The starting design is a 69-residue minibinder that lays two helices and their connecting loop against an ANTAR domain-containing protein from Myxococcia.

Target (possibly a single domain): MGASFESEPGRAGLSAGAGNEDGTPARAAGTASRPDYDRDLGVIEAITIVTRSCPNGGAIAVARQALEAIKTGGPEVLRQQAYFVLIAIRGWRGERARQVHRSLSRYLGLESDD

Starting binder: NENIERLLQIFKNMAEDDDFDPDEAYKPAVRFLKEYLADDEEEFEAVKEKLKELITAAKKKRKKKKKKQ

Predicted complex (target, then binder):
Amino acid sequence: MGASFESEPGRAGLSAGAGNEDGTPARAAGTASRPDYDRDLGVIEAITIVTRSCPNGGAIAVARQALEAIKTGGPEVLRQQAYFVLIAIRGWRGERARQVHRSLSRYLGLESDD
Amino acid sequence: NENIERLLQIFKNMAEDDDFDPDEAYKPAVRFLKEYLADDEEEFEAVKEKLKELITAAKKKRKKKKKKQ
């Protein structure tokens, strides 16, 4: 497997996958794909992440429905769908959940409501 | 209205989910209702009351579920 090869960059992981370097690399260290949990997400991005990362099937369904509604209705329904997703993910915990919650709350103007 | 029904349906569907926190979900739900129904206080209050009923029912169902488990 070349775990040993991974070792040379493995700690960094530039790598046979992400770049061997050929190109890779950065992700190989777990770095490029490592989420920057302090970055605010775009609304669509946040909703998409719910469909990928939230363990709650009901919340995933709300997020998938939100993406379809936005696709059909465009920006006019974006705010409403952001609300529905934010509501459905209440109870989801973790750094990703915090990021998504913060991002949607800021879009909606709710962050000042403790 | 379609958005009001969607909101209520989310609470109904999520009511039995242990990971859903209806008390915390109520907060943004009321903000949505204030925004969406800003011109219709009577409907706002009626839907808010219905939402409280759904939350109470969800908590009751969750307690029953825990006892059976």

The binder's first helix covers the target's Val62, Phe84 and Ala88, its loop meets Asn56 and Arg90, and its second helix runs along Arg79, Tyr83 and Ile87. Throughout, residues numbered below 40 are the binder's and those above 50 are the target's.

All structures and outcomes here are computed, so experiments could disagree. Each step is compared with the baseline, the best design so far.

Q: Leu7 grazes the target's Phe84 and Ile87, while Ile10 packs against Val62, Phe84 and Ala88. Is there any binding benefit from Leu7 to Arg with Ile10 to Phe?

A: None. The pair is a large predicted liability, leaving no reliable pose. A charge beside this greasy patch could be responsible, as could a ring crowding it.

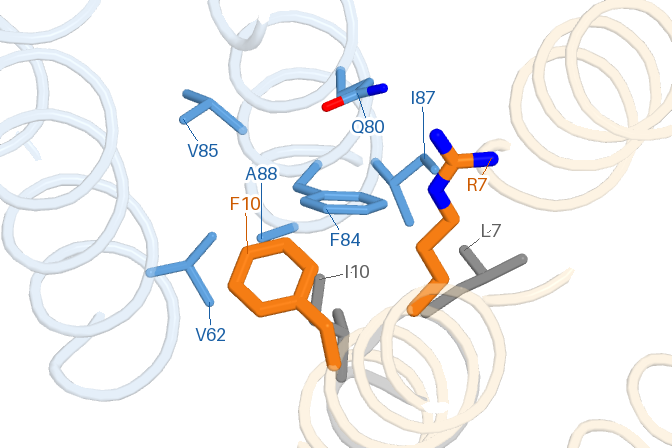
Leu7 to Arg and Ile10 to Phe, overlaid on the baseline pose near Val62, Phe84 and Ile87, with old side chains gray, new ones orange and target residues blue. Each close-up shows one of several predicted models, with close polar atoms joined by dashes; a bond that most other predictions lack is treated as absent in the text.

Q: Met14 lies over the target's Gly58, Ala59 and Ala88, and Ala29 touches Ile87. What happens with Met14 to Phe and Ala29 to Met?

A: Predicted binding deteriorates sharply, and the binder's placement becomes uncertain. A rigid ring at 14 or a longer chain at 29 may not fit.

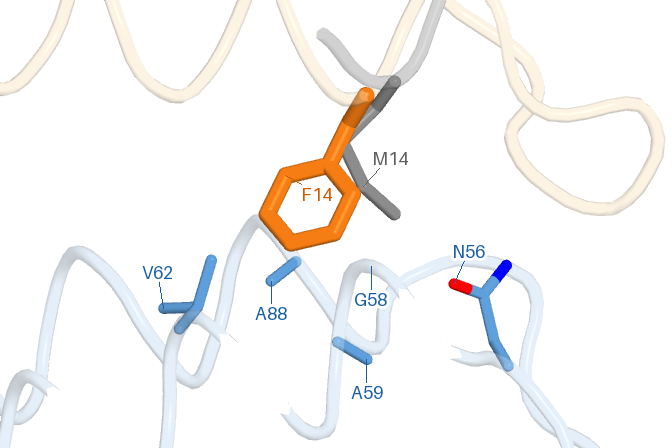
Met14 to Phe beside the target's Gly58, Ala59 and Ala88.

Q: Asp19 skims the target's loops near Asn56 and Gly91. Does Asp19 to Gly, together with Ile10 to Val over Val62, Phe84 and Ala88, raise, lower or preserve binding?

A: It preserves it, in the model. Val10 keeps Val62 and Ala88 but loses Phe84, and Gly19 stays peripheral. A smaller branched residue seems adequate at 10. The baseline stands.

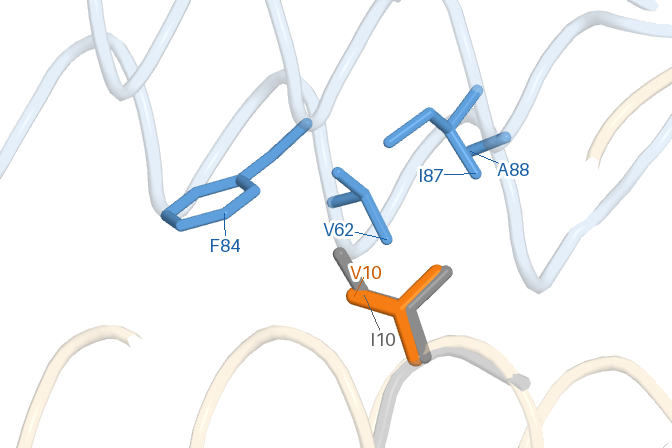
Ile10 to Val among the target's Val62, Phe84 and Ala88.

Q: Pro28 rests on the target's Ile87 and Arg90, and Leu7 brushes Phe84 and Ile87. True or false: Leu7 to Ala with Pro28 to Glu weakens binding.

A: True, it is predicted to be far weaker, with no dependable pose. Glutamate might suit Arg90, but it also brings charge against Ile87, while Ala7 removes nonpolar bulk.

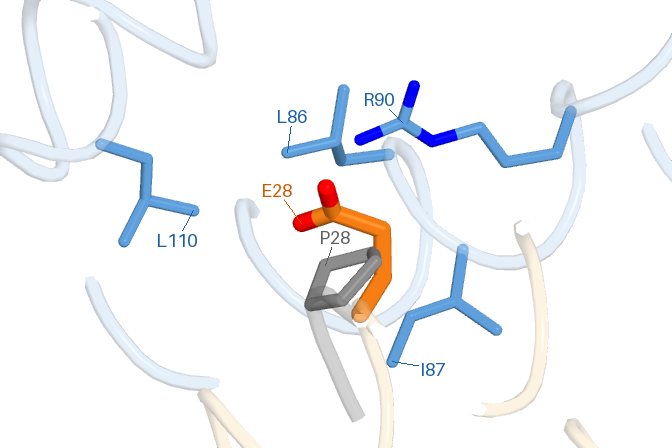
Pro28 to Glu, overlaid on the baseline pose by Leu86, Ile87 and Arg90.

Q: Asp21 forms a backbone-to-backbone hydrogen bond with the target's Arg90, and Asp19 makes only glancing contact nearby. Say we engineer Asp19 to Tyr and Asp21 to Asn. Gain, loss or no real change?

A: No real change is predicted, so neither is kept. Tyr19 packs against Pro55 and Asn56 and bonds to Trp92 through the backbone, while Glu35 loses its packing on Arg79. Asn21 retains the Arg90 bond, which apparently needs no side-chain charge.

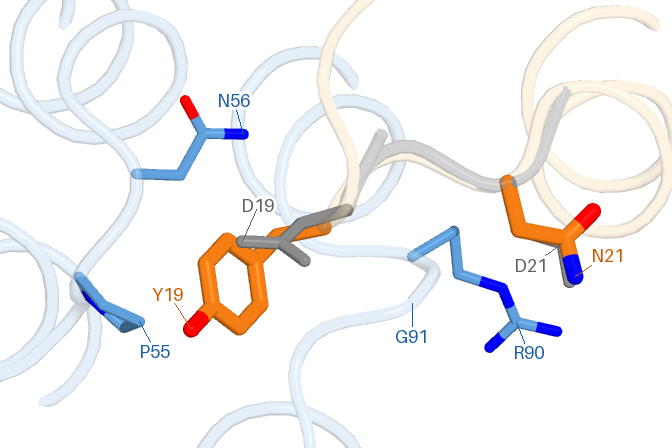
Asp19 to Tyr and Asp21 to Asn near the target's Pro55, Asn56 and Arg90.

Q: Arg6 hydrogen-bonds to the target's Gln65 and leans on Phe84, and Met14 covers Gly58, Ala59 and Ala88. Does Arg6 to Tyr with Met14 to Gln make the association less stable?

A: No, modelled stability is about the same, and the baseline stays. Tyr6 keeps Phe84 but drops Gln65. Gln14 touches Gly58 and hydrogen-bonds to Asn56 and the Ala88 backbone, perhaps compensating for lost packing.

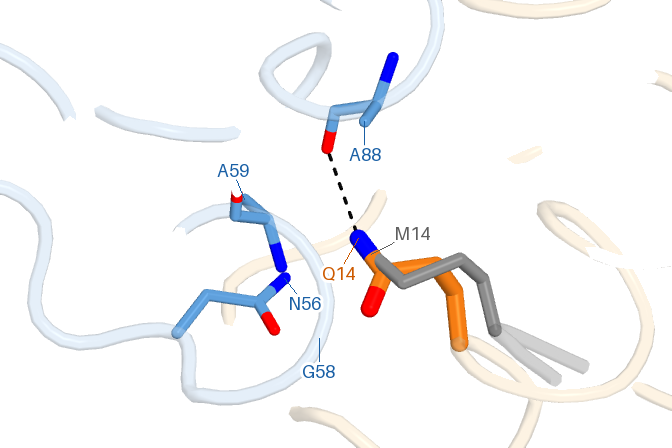
Met14 to Gln by the target's Asn56, Gly58 and Ala88.

Q: Ala25 sits against the target's Ile87 and Arg90, and Arg31 against Leu110. Any benefit from Ala25 to Ile with Arg31 to Lys?

A: None. Predicted binding suffers badly, and no convincing complex emerges. Lysine is the milder change, so suspicion falls on the branched bulk at 25, though the pair cannot be separated.

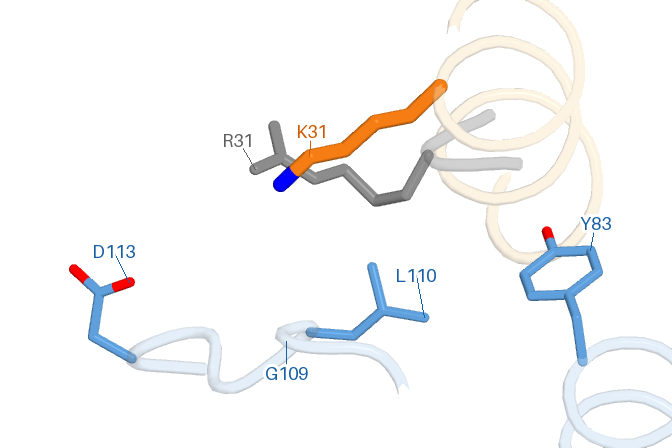
Arg31 to Lys near the target's Tyr83 and Leu110.

Q: Tyr36 only just reaches the target's Gln80, while Arg6 contacts Gln65 and Phe84. What happens when the binder carries Arg6 to Phe and Tyr36 to Phe?

A: Binding probably deteriorates severely, as the model cannot settle on a pose. The contacts do not explain this, given that tyrosine was tolerated at 6 and Tyr36 touches so little.

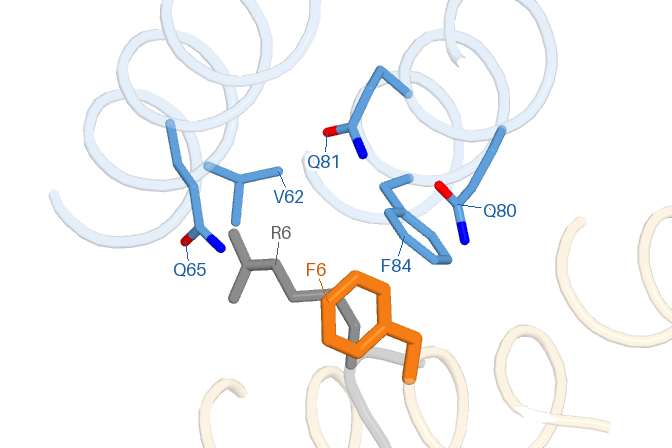
Arg6 to Phe near the target's Gln65 and Phe84.

Q: Asp21 holds the backbone of the target's Arg90, and Ala29 meets Ile87. Does Asp21 to Glu with Ala29 to Leu raise, lower or preserve binding?

A: It lowers predicted binding greatly, leaving no trustworthy pose. Enlarging Ala29 again accompanies a collapse, suggesting a tight space, although the longer Glu21 could also disturb the loop.

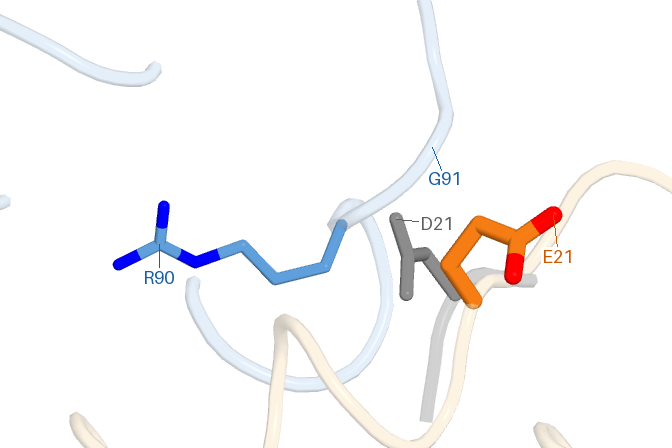
Asp21 to Glu, overlaid on the baseline pose beside Arg90 and Gly91.

Q: Phe32 packs against the target's Gln80, Tyr83 and Phe84, and Ile10 meets Phe84 too. True or false: Ile10 to Trp with Phe32 to Ser makes a weaker binder.

A: True, much weaker by prediction, with no well-defined placement. Tryptophan may overfill one site while serine strips the aromatic packing from the other.

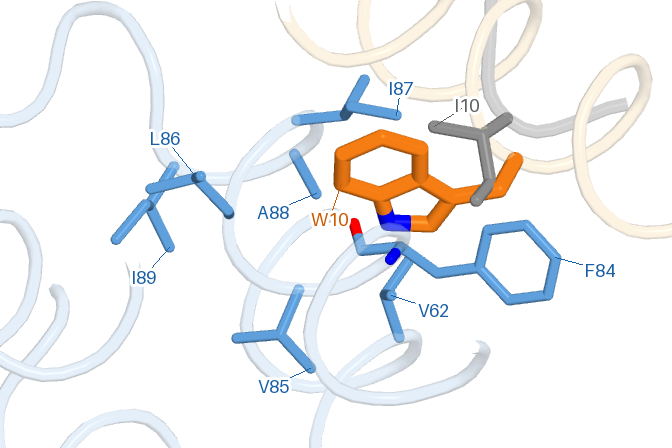
Ile10 to Trp, overlaid on the baseline pose among Val62, Phe84 and Ala88.

Q: Arg6 spans the target's Gln65 and Phe84, and Ala25 nestles by Ile87 and Arg90. Say we introduce Arg6 to Trp and Ala25 to Trp. Gain, loss or neither?

A: A large predicted loss, without a credible pose. Position 6 has accepted a ring before, so crowding at 25 is the likelier, though unproven, cause.

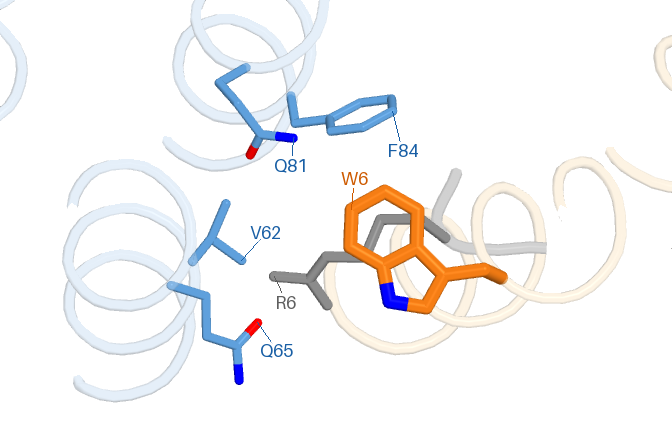
Arg6 to Trp, overlaid on the baseline pose near Gln65 and Phe84.

Q: Phe11 touches the target's Ile87, and Glu24 lies against Arg90. Does Phe11 to Leu with Glu24 to Lys destabilize the association?

A: Yes, the modelled association is less stable. Leu11 hardly reaches Ile87, and some packing by Asn3, Ala25 and Pro28 disappears. Lys24 still meets Arg90 but brings positive charge close to Arg93, so repulsion may add to the looser fit.

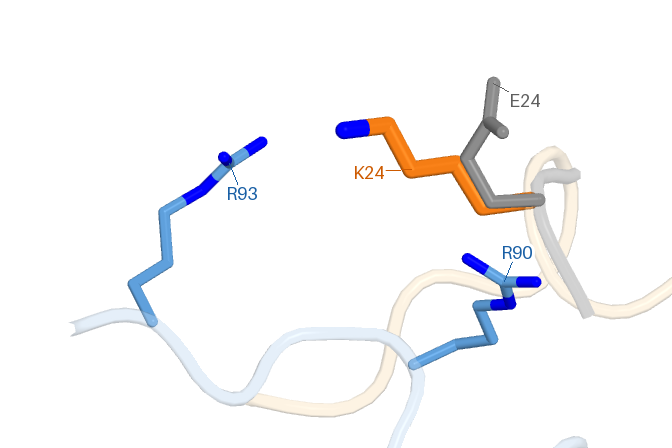
Glu24 to Lys beside the target's Arg90 and Arg93.

Q: Asn3 hydrogen-bonds to the target's Gln80 and touches Phe84, while Pro22 has no lasting target contact. Any benefit from Asn3 to Leu with Pro22 to Val?

A: Yes, a predicted benefit, and both substitutions enter the baseline. Leu3 gives up the hydrogen bond and packs against Gln80 and Phe84, plausibly a better cover for that aromatic ring. Val22 stays off the target but could alter how the second helix begins.

The interface shifts as well. Leu7 now packs on Phe84, Phe20 on Ile87 and Asp21 on Arg90, while Phe11 and Ala25 lose their packing on Ile87, and Pro28 on Arg90.

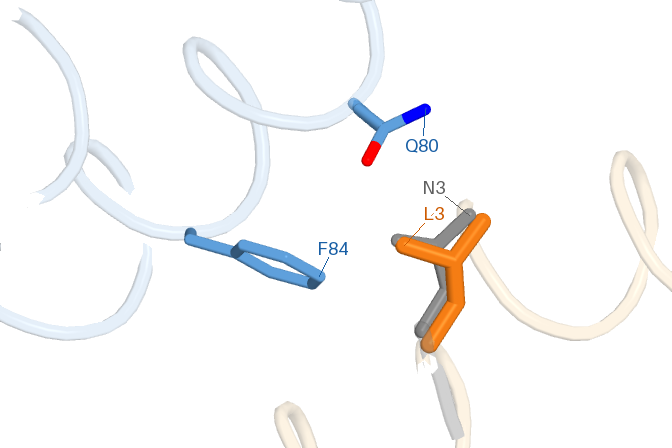
Asn3 to Leu by the target's Gln80 and Phe84.

Q: In this baseline, Ile10 contacts the target's Val62 and Phe84, and Asp21 both bonds to and rests on Arg90. What happens with Ile10 to Tyr and Asp21 to Asn?

A: Predicted binding deteriorates steeply, and the pose is no longer reliable. Asn21 was tolerated earlier, which points toward the ring being too large for position 10.

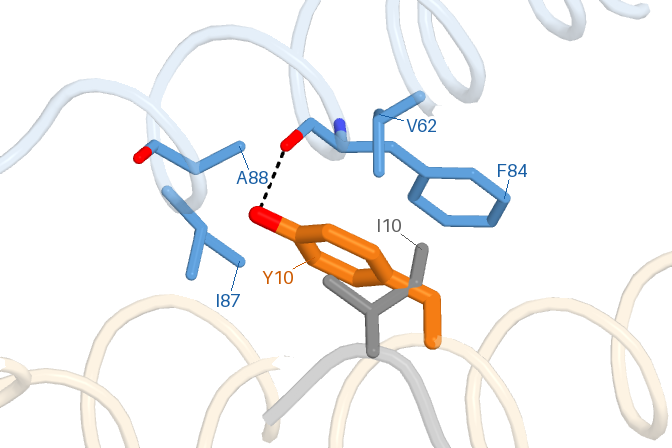
Ile10 to Tyr near the target's Val62, Phe84 and Ala88.

Q: Leu7 and Ile10 share the target's Phe84, with Ile10 also on Val62. Does Leu7 to His with Ile10 to Leu raise, lower or preserve binding?

A: It lowers it drastically in the model, which finds no secure placement. Histidine may be too polar here, or leucine may branch in the wrong place.

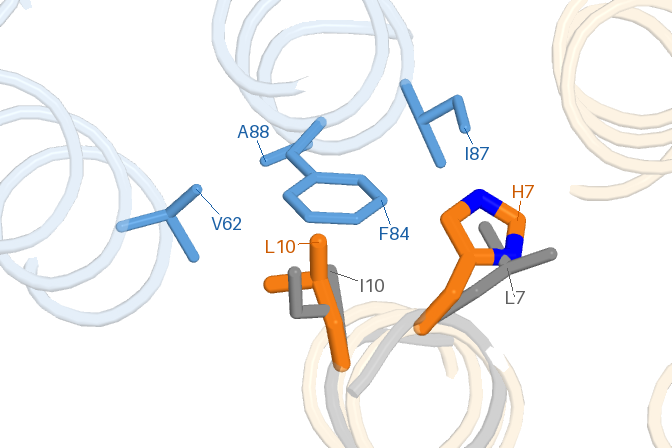
Leu7 to His and Ile10 to Leu, overlaid on the baseline pose by Val62, Phe84 and Ile87.

Q: Arg6 still meets the target's Gln65 and Phe84, and Phe32 covers Gln80, Tyr83 and Phe84. True or false: Arg6 to Ile with Phe32 to Val weakens binding.

A: True, the predicted drop is large and the pose uncertain. Valine is nonpolar but probably too short to replace the ring, though Ile6 may share the blame.

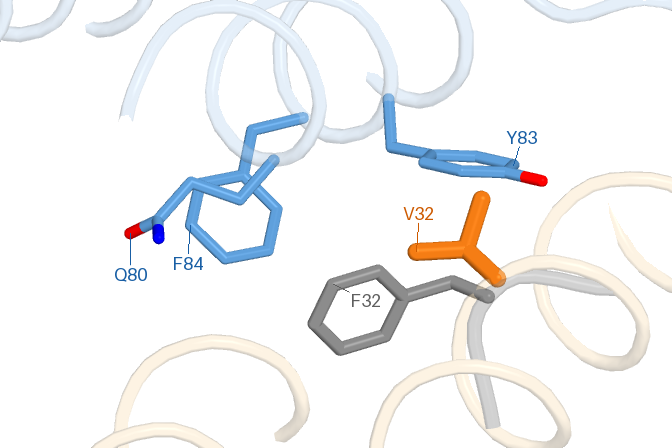
Phe32 to Val, overlaid on the baseline pose against Gln80, Tyr83 and Phe84.

Q: Phe20 lies against the target's Ile87, Ala88 and Arg90, and Pro28 now touches Leu86 and Ile87. Say we make Phe20 to Tyr and Pro28 to Ile. Gain, loss or no real change?

A: A predicted gain, and both are carried forward. Tyr20 keeps the ring's packing and adds a hydrogen bond to the Ile87 backbone. Ile28 holds Leu86 and Ile87 while reaching Tyr83 and Arg90. Anchoring the loop and filling more nonpolar surface could each help.

Elsewhere, Ile10 regains Ala88 and Tyr36 bonds to the Gln80 backbone. Ala29 loses Ile87, and Glu24 loses its packing and salt bridge with Arg90.

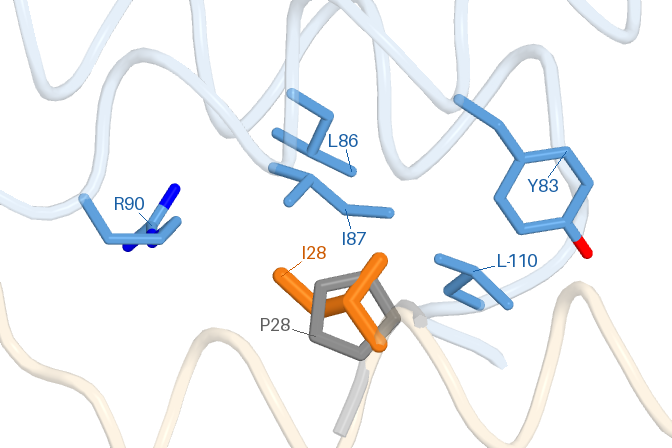
Pro28 to Ile among the target's Tyr83, Leu86, Ile87 and Arg90.

Q: Tyr20 and Ile28 both contact the target's Ile87 and Arg90. Does Tyr20 to Gly with Ile28 to Tyr make the association less stable?

A: Yes, predicted stability falls. Tyr28 leaves Tyr83 but reaches Leu110 and hydrogen-bonds to His101. Gly20 merely skims Arg90 and Gly91, Met14 shifts off Gly58 and Ala59, and Tyr36 loses its bond. The new reach seemingly cannot repay the loss of the loop's ring.

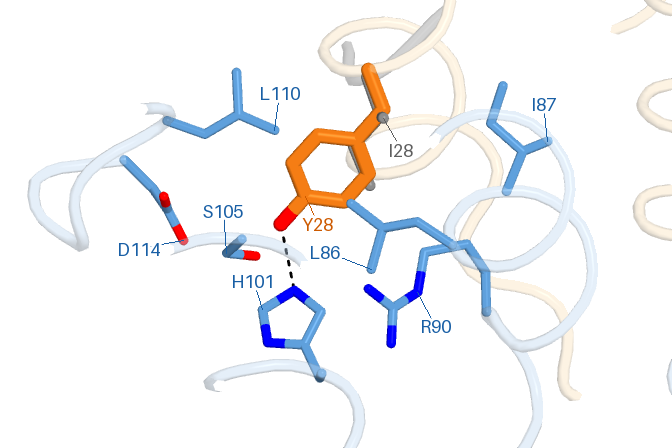
Ile28 to Tyr near the target's Ile87, His101 and Leu110.

Q: Ala25 touches the target's Arg90, while Tyr36 packs against Gln80 and Tyr83 and bonds to the Gln80 backbone. Any benefit from Ala25 to Gly with Tyr36 to Asn?

A: No predicted benefit and no harm, so the baseline remains. Gly25 grazes Ile87 and Arg90, and Asn36 makes no sustained contact. Tyr36's contacts appear dispensable, and position 25 seems to tolerate shrinking.

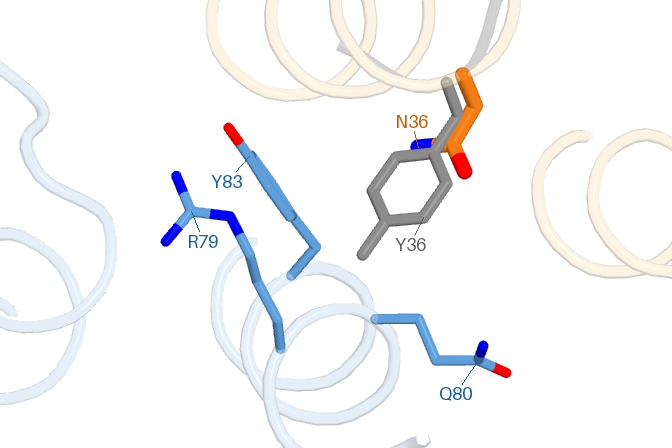
Tyr36 to Asn near the target's Arg79, Gln80 and Tyr83.

The best design overall combines Asn3 to Leu, Phe20 to Tyr, Pro22 to Val and Pro28 to Ile. It is predicted to bind far better than the start, with a confidently modelled interface.

Final binder: NELIERLLQIFKNMAEDDDYDVDEAYKIAVRFLKEYLADDEEEFEAVKEKLKELITAAKKKRKKKKKKQ

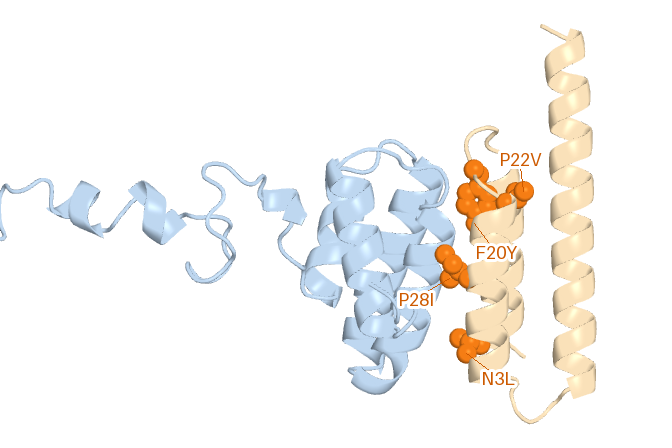
The final complex, with the target pale blue, the binder pale orange and the changed side chains as orange spheres.

The predictions favor a binder that covers the target's Phe84 and Ile87 with closely fitted nonpolar side chains. Around Phe84, that means leucines at 3 and 7, isoleucine or valine at 10, and phenylalanine at 32. Around Ile87, it means isoleucine at 28 and a tyrosine at 20 that can also bond to the backbone. Position 14 suits a flexible methionine or glutamine.

Polar contacts frame this core in the final model: Arg6 with Gln65, Asp17 with Asn56, the Asp21 backbone with Arg90, and Glu35 with Arg79 and Tyr83. Positions 19 and 36 appear to have some latitude.

The predictions disfavor rings at 10, extra bulk at 25 or 29, small or polar residues at 7, removing the rings at 20 or 32, acid at 28 and positive charge near the target's Arg93. Every substitution came with a partner, so these preferences remain inferences from pairs.